# Editing a minibinder against a Sphingomonas rhodanese-related sulfurtransferase

A tryptophan, the only aromatic residue in the site, sat on a β-strand amid charged and small nonpolar side chains. The target was a rhodanese-related sulfurtransferase from Sphingomonas, possibly just one domain of it, and the binder was a helical 69-residue miniprotein. All structures and binding outcomes here were computer predictions, not measurements.

Target: MRSRRRSCWGFRWRGALADDPLSWLQDFYATLCDGDWEHSYGCDIGNIDNPGWMLKFDFTDTEYETATFGCVRIERSETDWLDCRKEGAIFASAGGVKNLWEMISMLRQFVEAAPAANGQD

Starting design: RSLKERIDRYLAKQSPASREFFYGLVASGLSLEESEDRLYEYFVGPGTLEGYVIYRNLRSFLREIHAQQ

Co-folded model of the target and the binder:
């Protein structure tokens, strides 16, 4: 049973899905909001003391809850790096000070791959 | 702040076990490569994001320590 639809807004945004990672994240989050889910779950972005960013997205009660994601670890230098993984229902990632956009891009890849794997909708 | 002071301040925020592990590792006299391998096994082996972040922070300190030698 589904608690929400993929197009929970009923309209598409002008200009289709954004190429910009932040705009994509905003649009994607909006598609999961159904008047109930967002009171319990969502996305957390903050800083880590490496320094850098942490991004966690809790997919509990969504069609992505059980989808898998292989651990992605990229290290180009001490300051240019990211690590992304799925820990249960949570997409968990960290990266360097300039890597937030890339962490969001990895989240997008997870989301876009998951619908293909779950084409039973 | 000196390297020692920075290390001590960071480790004060970590568990007693993590502090004992790292101070012991520094005292062991291992090469940088071997020290980093031991550090990885200890903090990253459990498979958590938090462990990886701690590993990276302490690895940076190890590299600074060895650069002073």
């Amino acid at each position: 049973m589904r608690s929400r639809r993929r197009s929970c807004w009923g309209f598409r945004w002008r200009g289709a899905l954004a190429d910009d990672p932040l705009s994509w994240l905003q649009d994607f989050y909006a598609t999961l909001c159904d008047g109930d889910w967002e009171h319990s779950y969502g996305c957390d972005i903050g800083n880590i003391d490496n320094p850098g960013w942490m991004l966690k997205f809790d997919f509990t009660d969504t069609e992505y809850e059980t989808a898998t994601f292989g651990c992605v670890r990229i290290e180009r230098s001490e300051t240019d790096w990211l690590d992304c993984r799925k820990e249960g229902a949570i997409f968990a990632s960290a990266g360097g000070v300039k890597n937030l956009w890339e962490m969001i891009s990895m989240l997008r890849q997870f989301v876009e791959a998951a619908p293909a794997a779950n084409g039973q909708d | 702040r000196s390297l020692k002071e920075r290390i001590d301040r960071y480790l004060a925020k970590q568990s007693p076990a993590s502090r004992e592990f790292f101070y012991g590792l520094v005292a062991s006299g291992l090469s940088l490569e071997e020290s980093e391998d031991r550090l990885y096994e200890y903090f990253v082996g459990p498979g958590t994001l938090e462990g990886y972040v701690i590993y990276r922070n302490l690895r940076s300190f190890l590299r600074e320590i060895h650069a002073q030698q």

The binder's fourth helix made most of the initial contacts, with its Tyr52 and Arg56 resting against that tryptophan, the target's Trp81. Each trial edited the current lead and was compared with it.

## Trial 1: p.Leu49Ile

With p.Leu49Ile, the design was predicted to bind better and became the current lead. In helix 4, leucine had packed against the target's Asp83, Ala92, Ser93 and Ala94, with a backbone hydrogen bond to Glu87. Isoleucine kept all this and also reached the target's Met54. Its branching probably fitted the patch better, outweighing a lost hydrogen bond between binder Tyr52 and target Glu75.

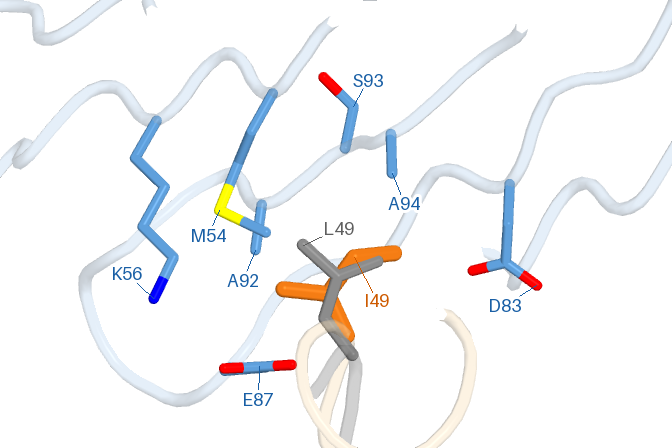
Binder p.Leu49Ile, old side chain gray and new orange, with target residues including Met54, Asp83 and Ala92 in blue. Only one of the repeated predictions is pictured each time, with dashes for its possible hydrogen bonds; the text follows the consensus of the predictions, so the two can differ.

## Trial 2: p.Arg59Leu

The edit p.Arg59Leu was predicted to be deleterious. This helix 4 arginine had formed salt bridges with the target's Glu75 and Glu78, which leucine cannot do. The variant could not be placed confidently, so blaming the lost charge remained an inference.

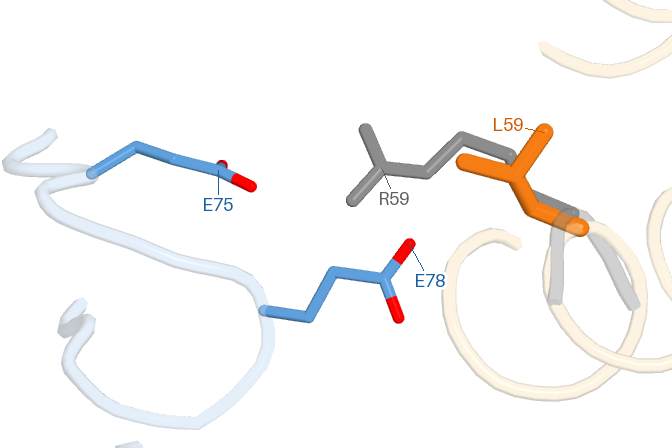
Binder p.Arg59Leu with target Glu75 and Glu78.

## Trial 3: p.Ile49Ser

Predicted binding worsened with p.Ile49Ser. Serine retained the backbone bond to target Glu87 but packed only against Ala92. Binder Tyr52 and Arg56 gained hydrogen bonds, which apparently could not make up for leaving the patch largely uncovered.

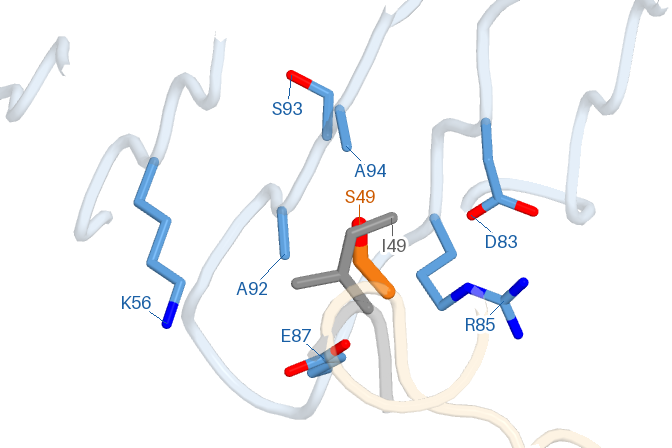
Binder p.Ile49Ser with target Asp83, Glu87, Ala92, Ser93 and Ala94.

## Trial 4: p.Val44Asp

The edit p.Val44Asp was predicted to be beneficial and was carried forward. This helix 3 valine had only grazed the target's Arg73, and aspartate made no lasting contact. Nearby, the target's Arg85 traded its hydrogen bond to the backbone of binder Gly47 for bonds to Gly45, Pro46 and Thr48. That rearrangement, or a negative charge near two arginines, may have helped.

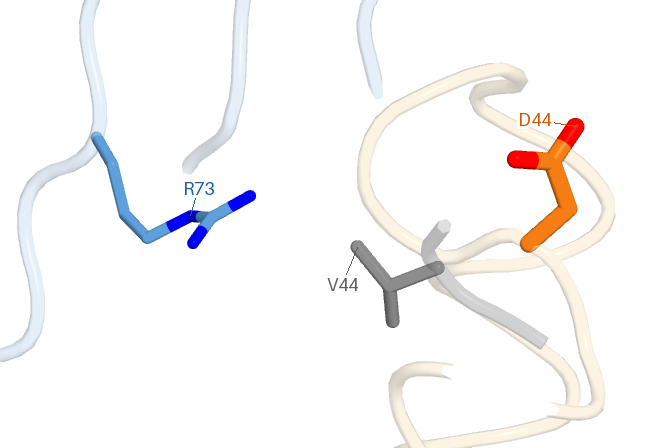
Binder p.Val44Asp with target Arg73.

## Trial 5: p.Gly47Asp/p.Tyr52Asp

The pair p.Gly47Asp/p.Tyr52Asp was predicted to bind worse. Loop position 47 stayed at the fringe of the target's Arg85 and Glu87. Binder Tyr52 had packed against target Arg73, Trp81 and Asp83. Its replacement formed a salt bridge with Arg73, but lost Trp81 and put a negative charge beside Asp83. Binder Tyr40 also let go of Arg73. Losing the ring was a plausible cause, though neither edit was tested alone.

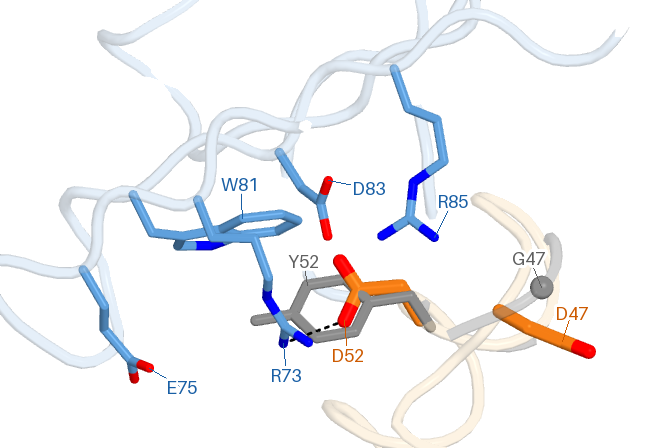
Binder p.Gly47Asp/p.Tyr52Asp with target Arg73, Trp81, Asp83 and Arg85.

## Trial 6: p.Ile49Asn

The p.Ile49Asn variant was predicted to bind worse. Asparagine hydrogen-bonded to the side chain and backbone of target Asp83, but gave up packing on Met54 and Ala94. As with serine, polar bonds seemed a poor exchange for nonpolar coverage.

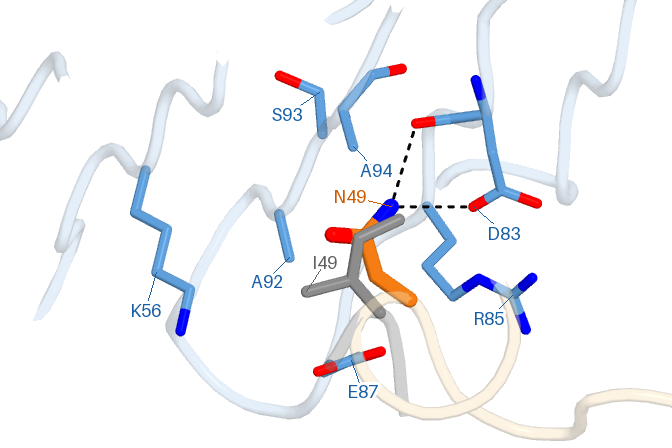
Binder p.Ile49Asn with target Asp83, Arg85, Ala92 and Ala94.

## Trial 7: p.Arg59Met

Introducing p.Arg59Met was predicted to be deleterious. Methionine is long and flexible but uncharged, and it held neither target Glu75 nor Glu78. Binder Asp44 gained salt bridges with target Arg73 and Arg85, apparently without repaying the loss.

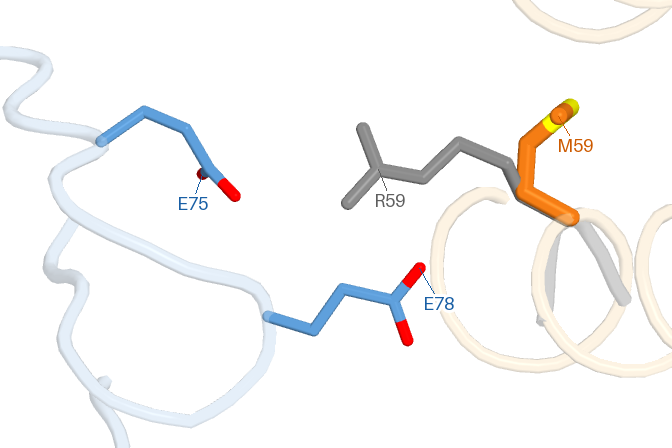
Binder p.Arg59Met with target Glu75 and Glu78.

## Trial 8: p.Tyr10Met

The edit p.Tyr10Met was predicted to be neutral, so tyrosine stayed. Both side chains merely brushed the target's Asp49 from helix 1, leaving little to gain or lose.

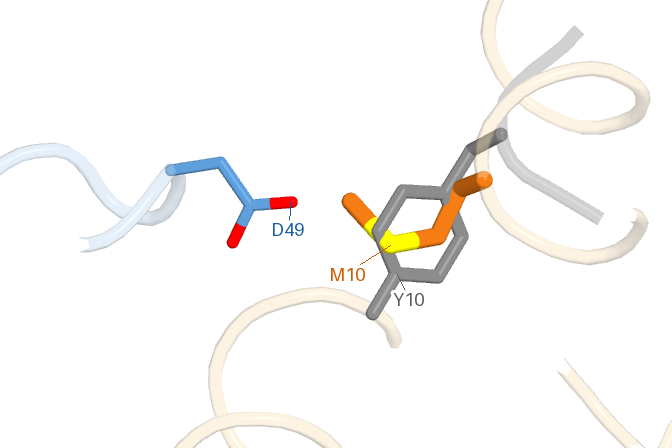
Binder p.Tyr10Met with target Asp49.

## Trial 9: p.Glu50Lys

With p.Glu50Lys, the design was predicted to bind far worse. The helix 4 glutamate had formed a salt bridge with target Lys56, despite lying near the like-charged Glu87. Lysine found no steady partner, and the binder also lost some contacts with target Arg73 and Arg85. The reversal probably turned attraction to Lys56 into repulsion.

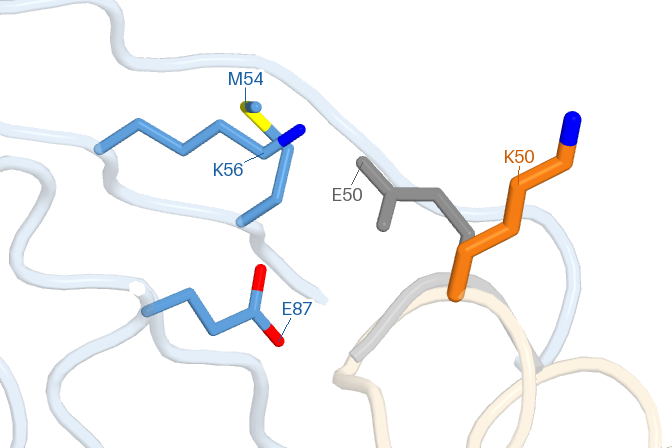
Binder p.Glu50Lys with target Met54, Lys56 and Glu87.

## Trial 10: p.Lys13His/p.Arg59His

Together, p.Lys13His/p.Arg59His were predicted to be deleterious. Binder Lys13, in helix 1, lost its salt bridge with target Asp49, while position 59 lost those with Glu75 and Glu78. Histidine is shorter and mostly uncharged at neutral pH, and neither copy made stable contact. The cost could not be divided between the edits.

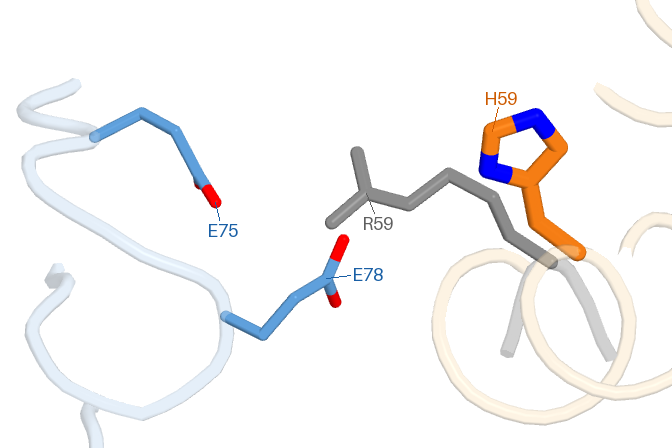
Binder p.Arg59His with target Glu75 and Glu78.

## Trial 11: p.Asn57Lys

The p.Asn57Lys variant was predicted to bind far better and became the current lead. From helix 4, asparagine had hydrogen-bonded to the target's loop residues Asp49 and Asn50 and packed on the latter. Lysine packed against both, bonded to their backbones and added a salt bridge with Asp49. Its reach and charge likely suited this acidic loop. Binder Tyr10 also settled against Asp49, and binder Asp44 paired with target Arg73.

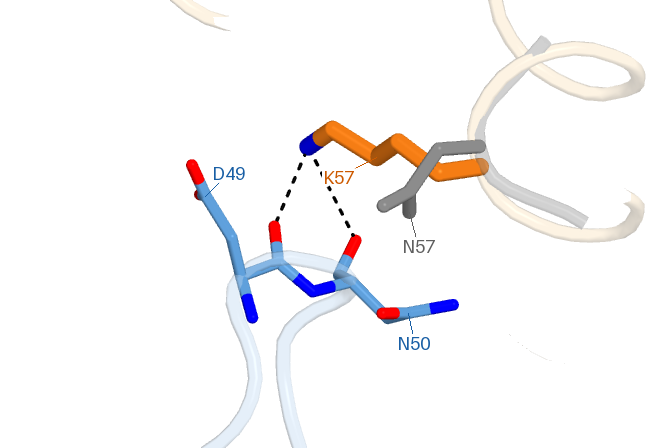
Binder p.Asn57Lys with target Asp49 and Asn50.

## Trial 12: p.Lys57Thr

Predicted binding became far worse with p.Lys57Thr. Threonine managed only a hydrogen bond to target Asn50, and binder Val53 lost its backbone bond to that residue. Like asparagine, threonine presumably lacked the length and charge to grip the loop fully.

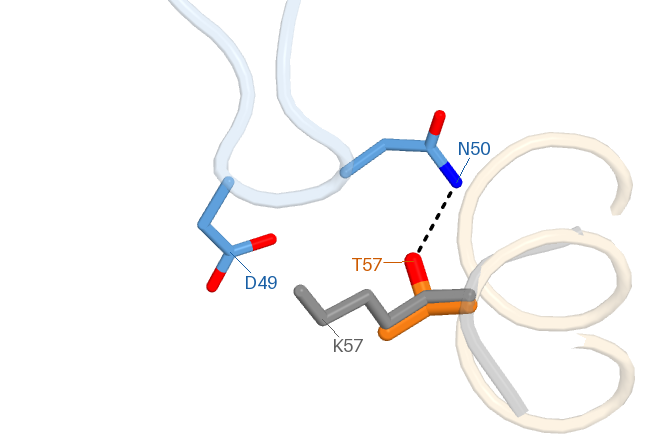
Binder p.Lys57Thr with target Asp49 and Asn50.

## Trial 13: p.Tyr10Phe

The edit p.Tyr10Phe was predicted to leave binding about the same and was not kept. Phenylalanine packed against target Asp49 as tyrosine had, suggesting that the hydroxyl added little.

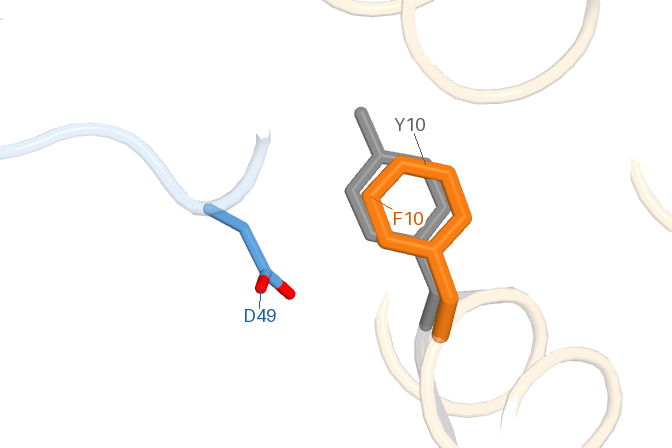
Binder p.Tyr10Phe with target Asp49.

## Trial 14: p.Tyr10Arg

With p.Tyr10Arg, the design was predicted to bind worse. Arginine replaced packing on target Asp49 with a hydrogen bond to its backbone. Meanwhile, binder Lys57 lost its bonds to the backbone of target Asp49 and Asn50, and binder Asp44 lost its bridge to Arg73. The new positive charge may have competed with Lys57 for the loop.

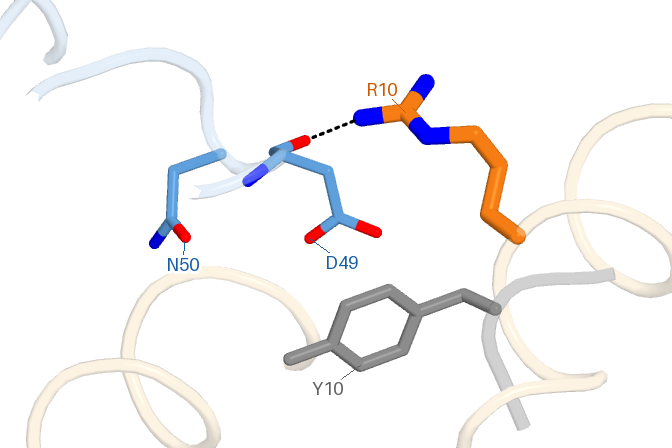
Binder p.Tyr10Arg with target Asp49 and Asn50.

## Trial 15: p.Pro46Leu/p.Ile65Arg

The pair p.Pro46Leu/p.Ile65Arg was predicted to be beneficial, and both edits were kept. Neither position, in helices 3 and 4 respectively, held a steady target contact before or after. Binder Arg56 gained a hydrogen bond to the backbone of target Ser77, but the contacts did not really explain the gain, and neither edit could be credited alone.

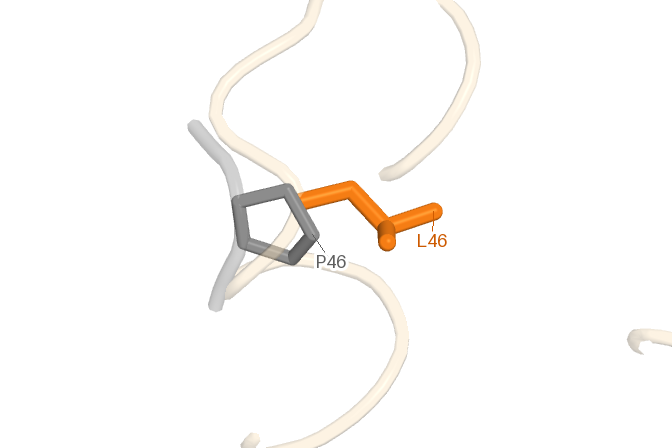
Binder p.Pro46Leu, with no target residue near enough to show.

## Trial 16: p.Val53Gln

The edit p.Val53Gln was predicted to be deleterious. This helix 4 valine had packed on target Ile48 and bonded through its backbone to Asn50. Glutamine kept both contacts, adding packing on Met54 and another hydrogen bond to Asn50. The contacts left the decline unexplained, although burying a polar amide beside nonpolar residues can be costly.

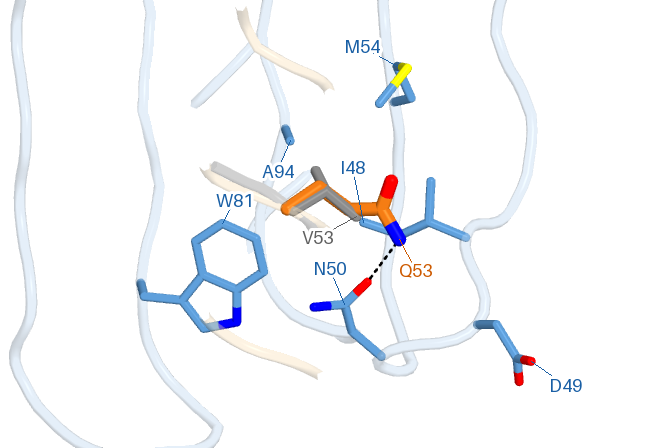
Binder p.Val53Gln with target Ile48, Asn50 and Met54.

## What this target wants from a binder

The best design came from trial 15 and carried p.Val44Asp/p.Pro46Leu/p.Leu49Ile/p.Asn57Lys/p.Ile65Arg. It was predicted to bind far better than the start, with a confidently modelled interface.

Final design: RSLKERIDRYLAKQSPASREFFYGLVASGLSLEESEDRLYEYFDGLGTIEGYVIYRKLRSFLRERHAQQ

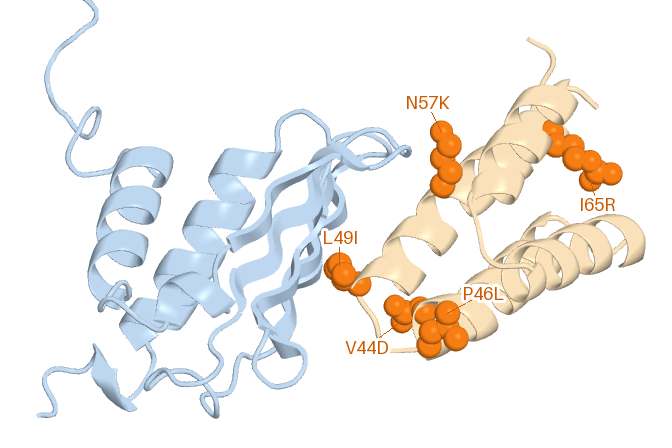
The final complex, with the target pale blue, the binder pale orange and side chains changed from the start as orange spheres.

The predictions favored a nonpolar center on helix 4: isoleucine at binder position 49 over the target's Met54 and Ala92 to Ala94, and valine at 53 against Ile48. Binder Tyr52 and Arg56 covered target Trp81, though neither was tested alone.

Around that center, they favored complementary charges. The largest predicted gain came from lysine at binder position 57, facing the target's Asp49 and Asn50 loop. Binder Glu50 matched target Lys56, binder Arg59 matched Glu75 and Glu78, and binder Asp44 ended up bridging Arg73 and Arg85. Binder Lys13 and Arg63 added salt bridges whose individual worth was unknown, while position 10 tolerated methionine or phenylalanine.

The predictions argued against polar replacements at binder positions 49 and 53, a positive charge at 50 or 10, a short neutral residue at 57, and removing the charge at 59.